# Tuning a nanobody against a Deinococcus EFTu/EF1A domain protein

The starting design was a 122-residue nanobody, modelled with its CDR3 loop lying across the target's strands and C-terminal tail, and CDR1 and CDR2 beside a short helix. The target was a translation elongation factor EFTu/EF1A C-terminal domain-containing protein from Deinococcus, possibly just one domain of it. All structures and outcomes here were computed, not measured.

Target sequence: MQENRGKEQPDVAAEISYLSPDRGRKSGIQSGAWSHLHYQNETWHVWQHFKDTAWVWPGETHTVYLSFQYPLLQVGRLDVGTTFVLVEGARVVAYGKVTQLLHLAENTEQQRTSPFQEVQE

Starting nanobody: QVQLVESGGGLVQPGGSLRLSCAASGFTSKIEVMGWYRQAPGKQRELVARFINEKITLYADSVKGRFTISGDNAKNTVYLQMNSLKPEDTAVYYCNAITLKRGGVPTPLQYWGQGTQVTVSS

Predicted structure:
Amino acid sequence: MQENRGKEQPDVAAEISYLSPDRGRKSGIQSGAWSHLHYQNETWHVWQHFKDTAWVWPGETHTVYLSFQYPLLQVGRLDVGTTFVLVEGARVVAYGKVTQLLHLAENTEQQRTSPFQEVQE
Amino acid sequence: QVQLVESGGGLVQPGGSLRLSCAASGFTSKIEVMGWYRQAPGKQRELVARFINEKITLYADSVKGRFTISGDNAKNTVYLQMNSLKPEDTAVYYCNAITLKRGGVPTPLQYWGQGTQVTVSS
């Protein structure tokens, strides 16, 4: 089971600008959404959580808490200032930039991660 | 065929040292993470140390300052230097590796070695 770390133990904070409806989504995004984050030629699963609102809307810019499905795979790749996009299929729906490394290292050390697929020998 | 082979376990007195090795062979994709776990009788397997992306080290709180993980890329090997050993460090120590199965979103795959026994006893 994936561990949803919510607003209490996010991996990072980012400033995210959601594209206007003519280019991005036509509807809002609820806090806790499961999303695709693309950076450095790889796409990753993340949860988005919003500090002070239940919804964000196309065209807005917000501070967003992000929790990766596999935080250990981001250690050493993701840093303050790293830019990324949020995608839905082939469509870019938001641009973002990491502003703080909150609990990424701690969550990795404490194994707060989705289970790995085991390869049996 | 993929193998992780641990060595260096044994019997040591409290306060002593051991150095574990894990040699990886047969991998056709990059090993993203190598690490050491341990399991004592009647307990759950627990993380000891990780060597992430060939440069970043992480340790369990119970071993910080006493254990050091390091790697030798030329030999495809990681080591665990275990100093100031205590009876509670007694366990089977397992090497662990994580690779990525490529796709739209990469899938991490986890591999285990067979384990090496470490016994710390007076």

Numbering runs sequentially along each chain, not by an antibody scheme. In CDR3, Val105 and Pro106 rested on target Trp44, Pro108 sat among target Tyr70, Leu73 and Phe116, and Gln110 paired its backbone with the tail. In CDR2, Ile52 and Ile56 covered target Val75. Each mutant was built on and compared with the best design so far, called the working design.

## 1. Leucine 100 to tryptophan

Changing leucine 100 to tryptophan in CDR3 was predicted to diminish binding sharply. The leucine had leaned on target Leu73, whereas the mutant could not be placed reliably. The double ring may have been too bulky.

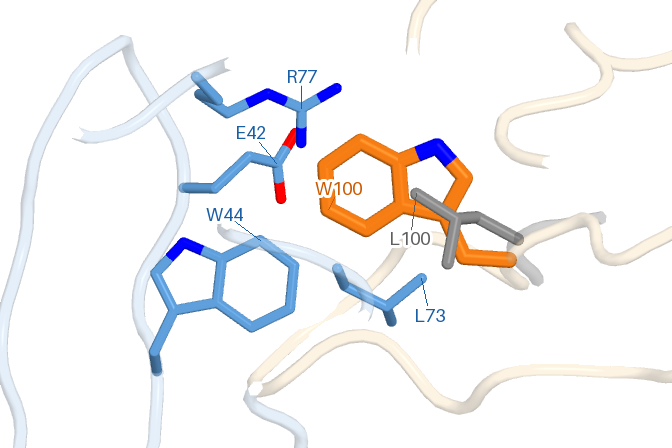
Leucine 100 (gray) to tryptophan (orange), with target Glu42, Trp44, Leu73 and Arg77 in blue. These views use one predicted model apiece and draw its polar contacts as dashes; the description keeps to bonds found in a majority of the models.

## 2. Proline 108 to tyrosine, glutamine 110 to isoleucine

This pair of CDR3 changes ranked far worse. Pro108 had nestled against three hydrophobic target residues, and Gln110 had hydrogen-bonded to target Gln117, Glu118 and Val119. No trustworthy complex emerged, and neither change could be blamed alone.

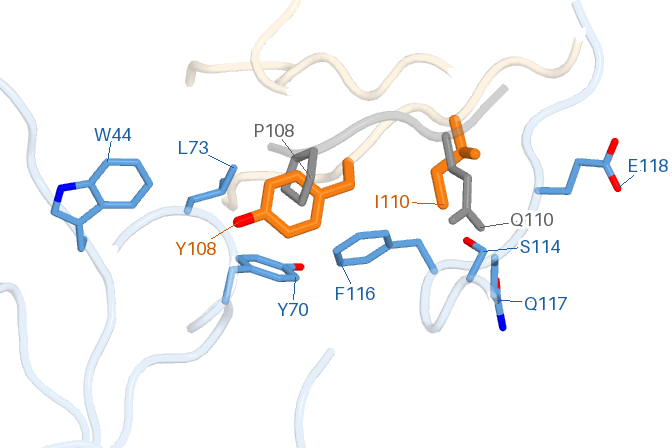
Proline 108 to tyrosine and glutamine 110 to isoleucine, near target Tyr70, Leu73, Phe116 and Glu118.

## 3. Proline 106 to phenylalanine

The calculation strongly disfavored phenylalanine here. Pro106 had lain against target Trp44, but the mutant's position on the target was uncertain. Proline restricts the backbone, so removing it may have loosened CDR3.

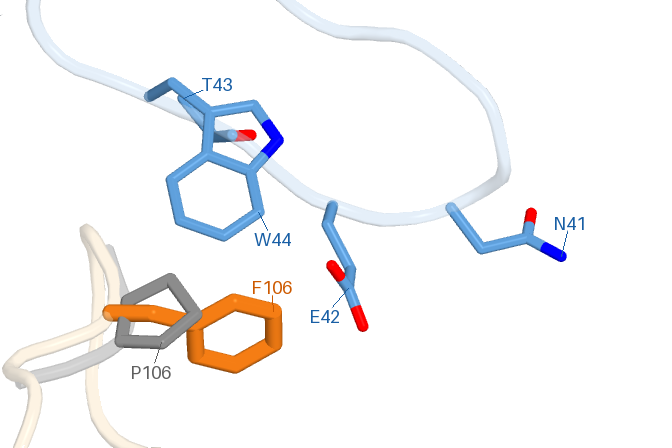
Proline 106 to phenylalanine, beside target Glu42, Thr43 and Trp44.

## 4. Isoleucine 56 to valine, glycine 104 to tyrosine

This mutant was expected to be a stronger binder, and it became the working design. In CDR2, Val56 kept the contact with target Val75. In CDR3, glycine had only grazed target Thr43, while tyrosine spread over target His36, Thr43 and Gly89 and hydrogen-bonded to the Gly89 backbone.

Binder Lys55 also gained a hydrogen bond to target Gly76, while binder Arg102 lost its salt bridge to target Glu42. Since the changes came together, neither could take the credit.

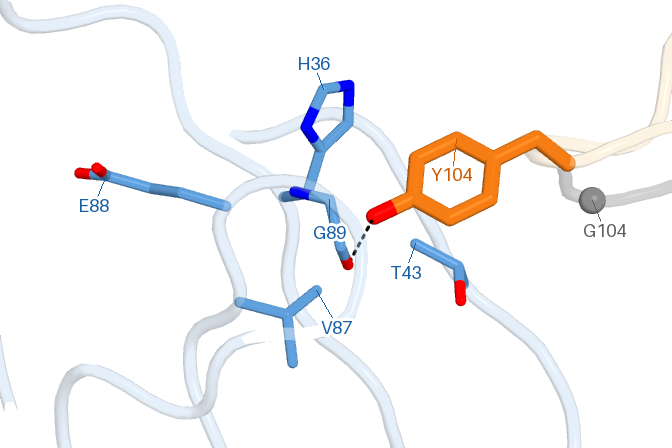
Glycine 104 to tyrosine, with target His36, Thr43 and Gly89.

## 5. Leucine 100 to phenylalanine

Phenylalanine at this CDR3 position ranked worse. Both side chains touched target Trp44 and Leu73, so the contacts did not explain the drop. Together with the tryptophan result, it suggested that aromatic rings fit poorly here.

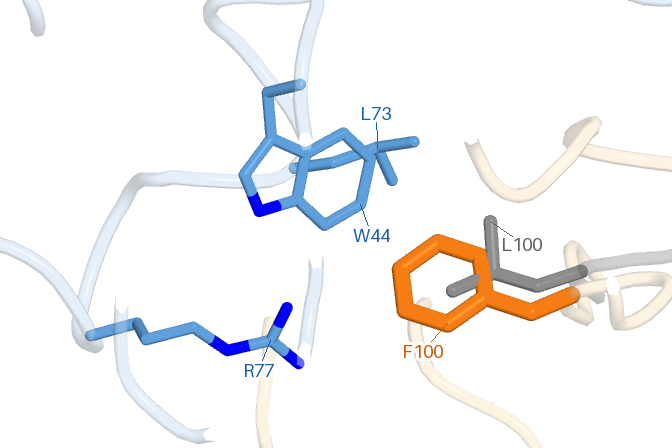
Leucine 100 to phenylalanine, near target Trp44, Leu73 and Arg77.

## 6. Isoleucine 52 to phenylalanine

This CDR2 change was expected to make a weaker binder. The ring met target Leu72 and Val75, as isoleucine had, but binder Lys55 lost its packing and hydrogen bond with target Gly76. The larger side chain may have nudged the loop away.

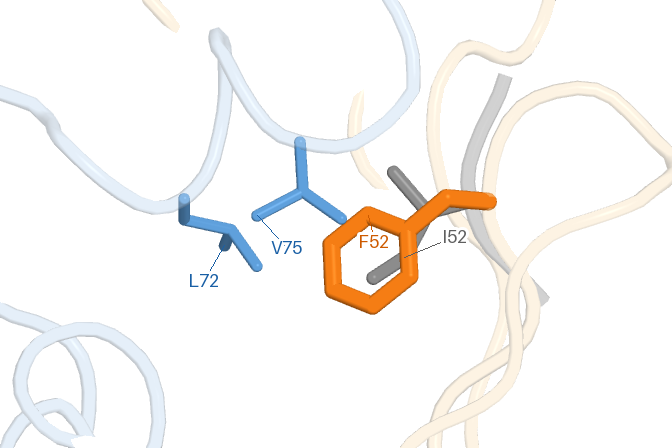
Isoleucine 52 to phenylalanine, beside target Leu72 and Val75.

## 7. Tyrosine 111 to asparagine

Asparagine at the end of CDR3 was predicted to be harmless, but brought no gain and was not kept. Tyr111 had no consistent partner in the working design, while Asn111 touched target Val119. New contacts between other binder residues and target Ser114 did not lift the ranking.

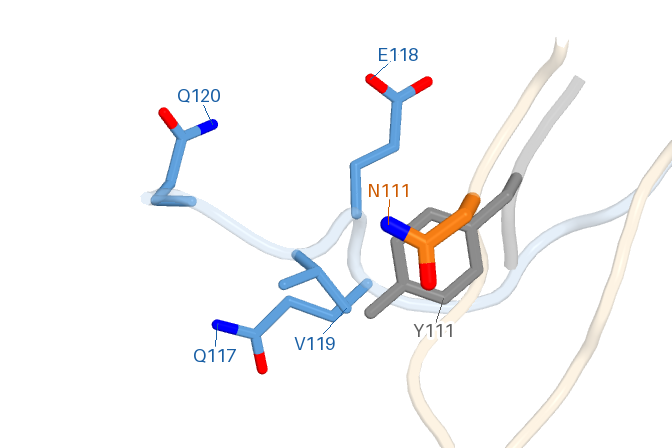
Tyrosine 111 to asparagine, alongside target Gln117 through Gln120.

## 8. Tyrosine 104 to asparagine

This CDR3 mutant ranked about the same, so tyrosine stayed. Asparagine merely brushed target His36 and Thr43 and lacked the hydrogen bond to target Gly89. Either the ring's contacts were dispensable or gains elsewhere compensated, such as binder Val105 reaching target His36.

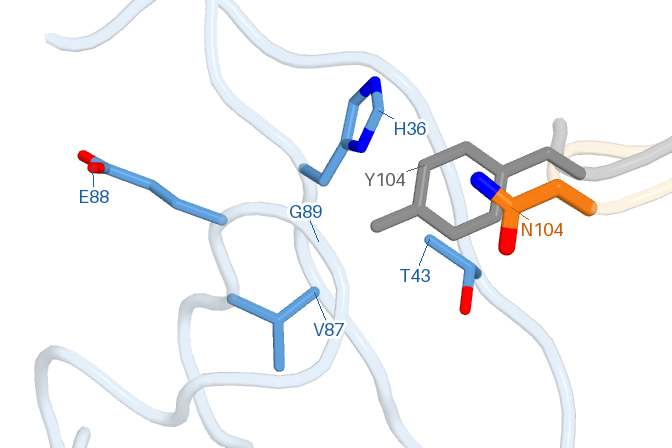
Tyrosine 104 to asparagine, with target His36, Thr43 and Gly89.

## 9. Glutamate 32 to arginine

Reversing this CDR1 charge was predicted to boost binding, and Arg32 joined the working design. Glutamate had formed a salt bridge with target Arg77. Arginine instead paired with target Glu42, hydrogen-bonded to the backbone of target Leu73 and lay against Arg77 despite their like charges.

Binder Asn53 also gained contacts with target Leu73 and Arg77. This wider network plausibly outweighed the repulsion.

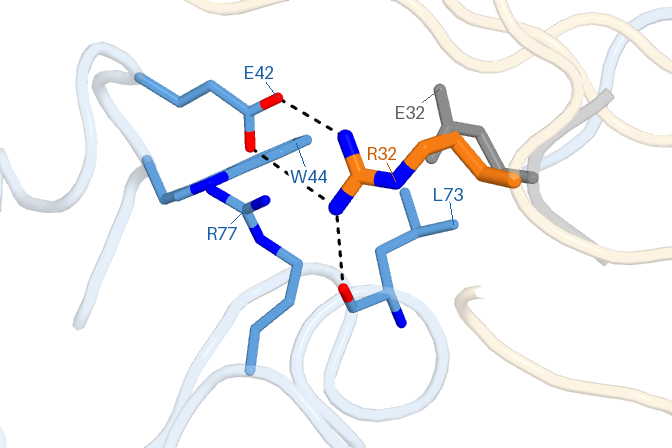
Glutamate 32 to arginine, among target Glu42, Trp44, Leu73 and Arg77.

## 10. Proline 106 to tryptophan

Tryptophan here was disfavored by the calculation. It kept proline's contact with target Trp44, added target Glu42 and Thr43, and formed a backbone hydrogen bond with the latter. However, binder Tyr104 let go of target Thr43, and binder Asn53 lost its bond to target Leu73. As with phenylalanine, proline's hold on the shape of CDR3 may have mattered more than added surface.

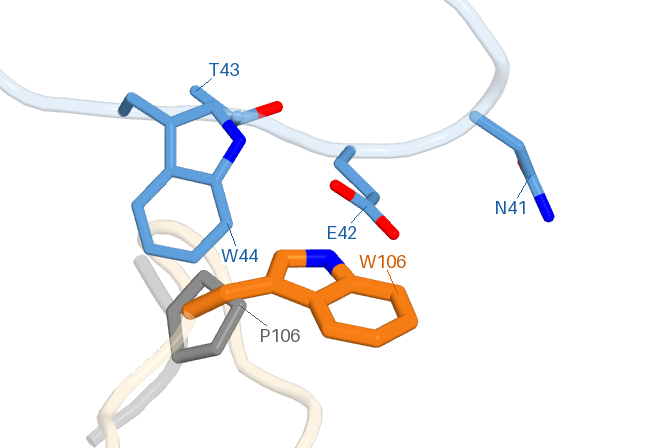
Proline 106 to tryptophan, next to target Glu42, Thr43 and Trp44.

## 11. Tyrosine 111 to tryptophan

A larger ring at this CDR3 site left the ranking essentially unchanged and was not adopted. Tyrosine now touched target Val119, and tryptophan reached target Glu121 as well, while binder Lys55 lost its bond to target Gly76. The position seemed indifferent to size.

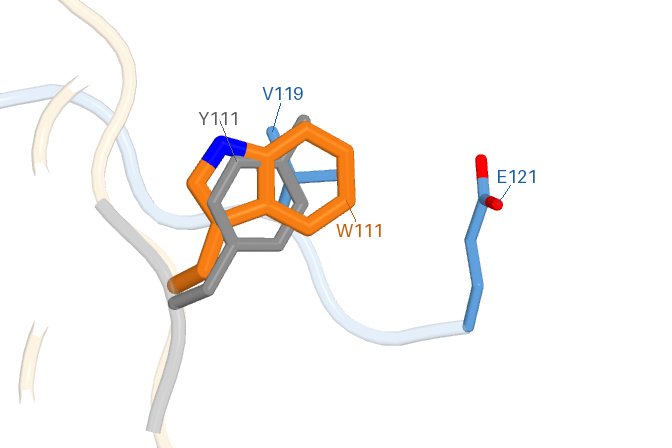
Tyrosine 111 to tryptophan, by target Val119 and Glu121.

## 12. Glutamine 110 to alanine

Trimming this CDR3 side chain was predicted to be harmless, though the working design kept glutamine. Alanine gave up the packing and hydrogen bond with target Phe116 but retained the backbone bonds to target Gln117 and Val119. The main chain apparently did the important work.

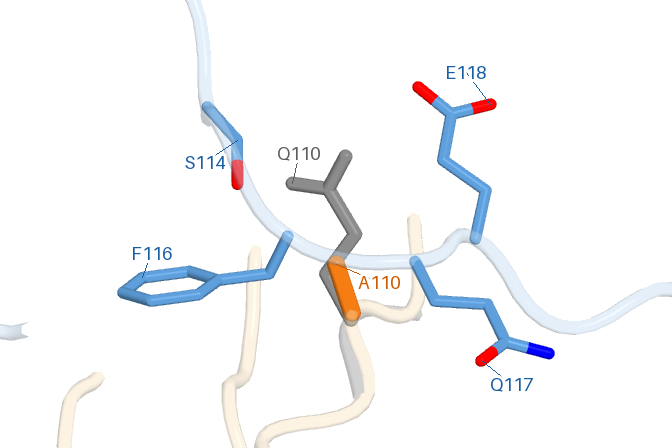
Glutamine 110 to alanine, near target Phe116, Gln117 and Glu118.

## 13. Arginine 32 to tyrosine, glutamine 110 to glutamate

Together, these changes were expected to give a much weaker binder. In CDR1, Tyr32 replaced the salt bridge to target Glu42 with a hydrogen bond and lost touch with target Leu73 and Arg77. In CDR3, Glu110 kept its backbone pairing but no longer rested on target Glu118. The lost arginine network, repulsion from Glu118, or both could have been responsible.

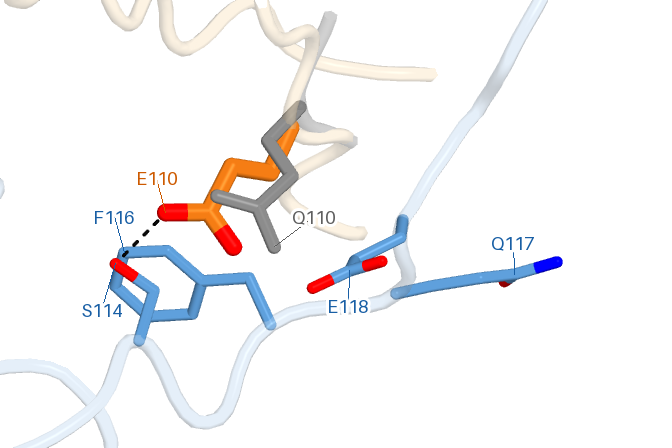
Glutamine 110 to glutamate, with target Phe116, Gln117 and Glu118.

## 14. Proline 108 to alanine, glutamine 110 to alanine

The double alanine mutant in CDR3 ranked worse. Ala108 gained hydrogen bonds through its backbone to target Tyr70 and Gln117 but lost target Leu73, and binder Pro106 slipped off target Trp44. Ala110 kept its backbone pairing. Because that change had been neutral alone, losing Pro108 was the likelier cause.

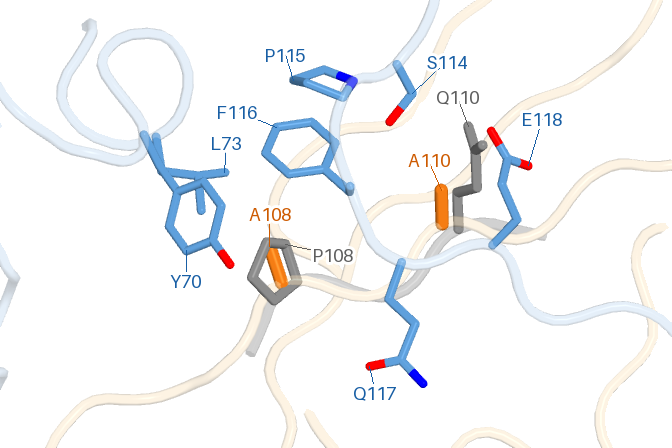
Proline 108 and glutamine 110 to alanine, near target Tyr70, Leu73, Phe116 and Gln117.

## 15. Leucine 100 to glutamine, tyrosine 111 to lysine

The calculation neither favored nor disfavored these CDR3 changes, and they were not kept. Gln100 traded leucine's contact with target Trp44 for a hydrogen bond to target Glu42. Lys111 only skimmed target Val119, where tyrosine had rested. The result hinted that position 100 tolerated polarity better than bulk.

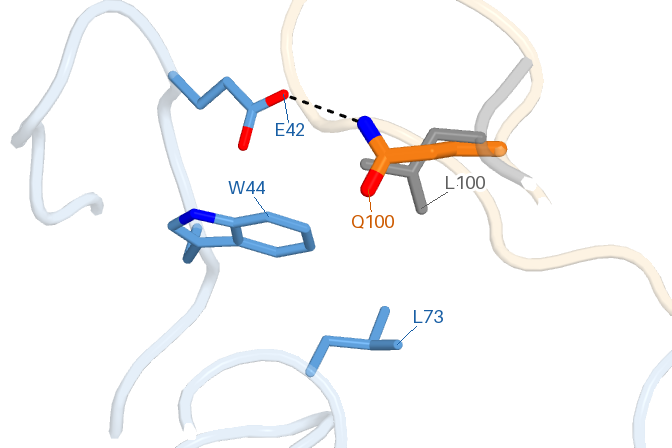
Leucine 100 to glutamine, among target Glu42, Trp44 and Leu73.

## 16. Valine 56 to threonine

This CDR2 change was predicted to be neutral, and valine remained. Both residues sat against target Val75, probably because threonine shares valine's branched shape.

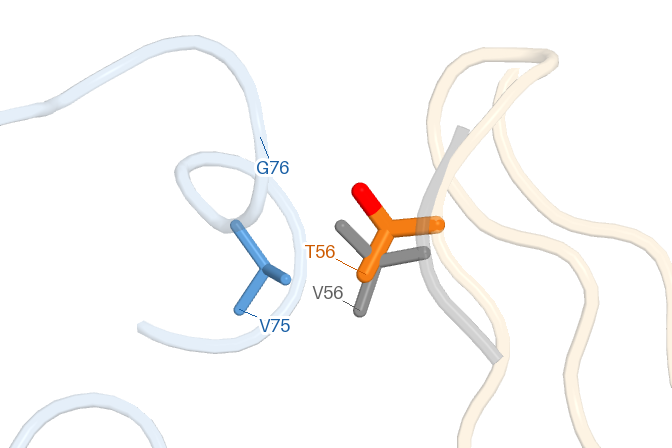
Valine 56 to threonine, beside target Val75 and Gly76.

## 17. Asparagine 53 to methionine

Methionine in this CDR2 position ranked about level with the working design and was not retained. It still touched target Arg77 but lacked asparagine's hydrogen bonds to the backbone of target Leu73 and Val75. A new backbone bond between binder Pro108 and target Gln117 may have offset the loss.

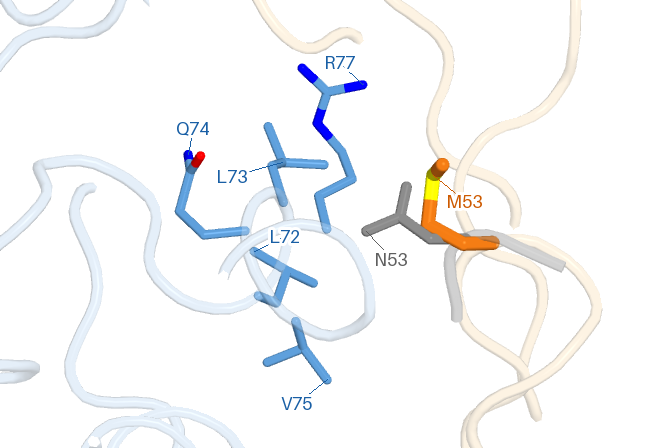
Asparagine 53 to methionine, near target Leu73, Val75 and Arg77.

## The best design and what the target wants

The best design carried glutamate 32 to arginine, isoleucine 56 to valine and glycine 104 to tyrosine. It ranked far better than the start, and its interface was predicted with confidence.

Final nanobody: QVQLVESGGGLVQPGGSLRLSCAASGFTSKIRVMGWYRQAPGKQRELVARFINEKVTLYADSVKGRFTISGDNAKNTVYLQMNSLKPEDTAVYYCNAITLKRGYVPTPLQYWGQGTQVTVSS

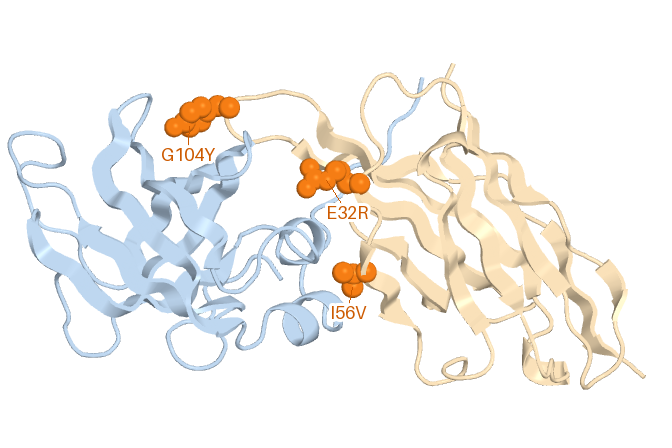
The final complex, with the target pale blue, the nanobody pale orange and the changed side chains as orange spheres.

The predictions favor a CDR3 that keeps its prolines, with Pro106 on target Trp44 and Pro108 among target Tyr70, Leu73 and Phe116. They also prefer arginine to glutamate at binder position 32, where it can link target Glu42 to the Leu73 backbone. At binder position 110, backbone pairing with the target's tail seems to matter more than the glutamine side chain.

Binder Val56 and Tyr104 are favored as a pair, although threonine at 56 and asparagine at 104 were each tolerated. Position 111 accepted varied side chains, and position 53 accepted methionine.

Medium-sized, nonaromatic side chains look best at binder positions 52 and 100, which face target Leu72 and Val75, and target Trp44, respectively. The predictions argue against aromatic rings at 52, 100 and 106, against replacing Pro108, and against combining Tyr32 with Glu110.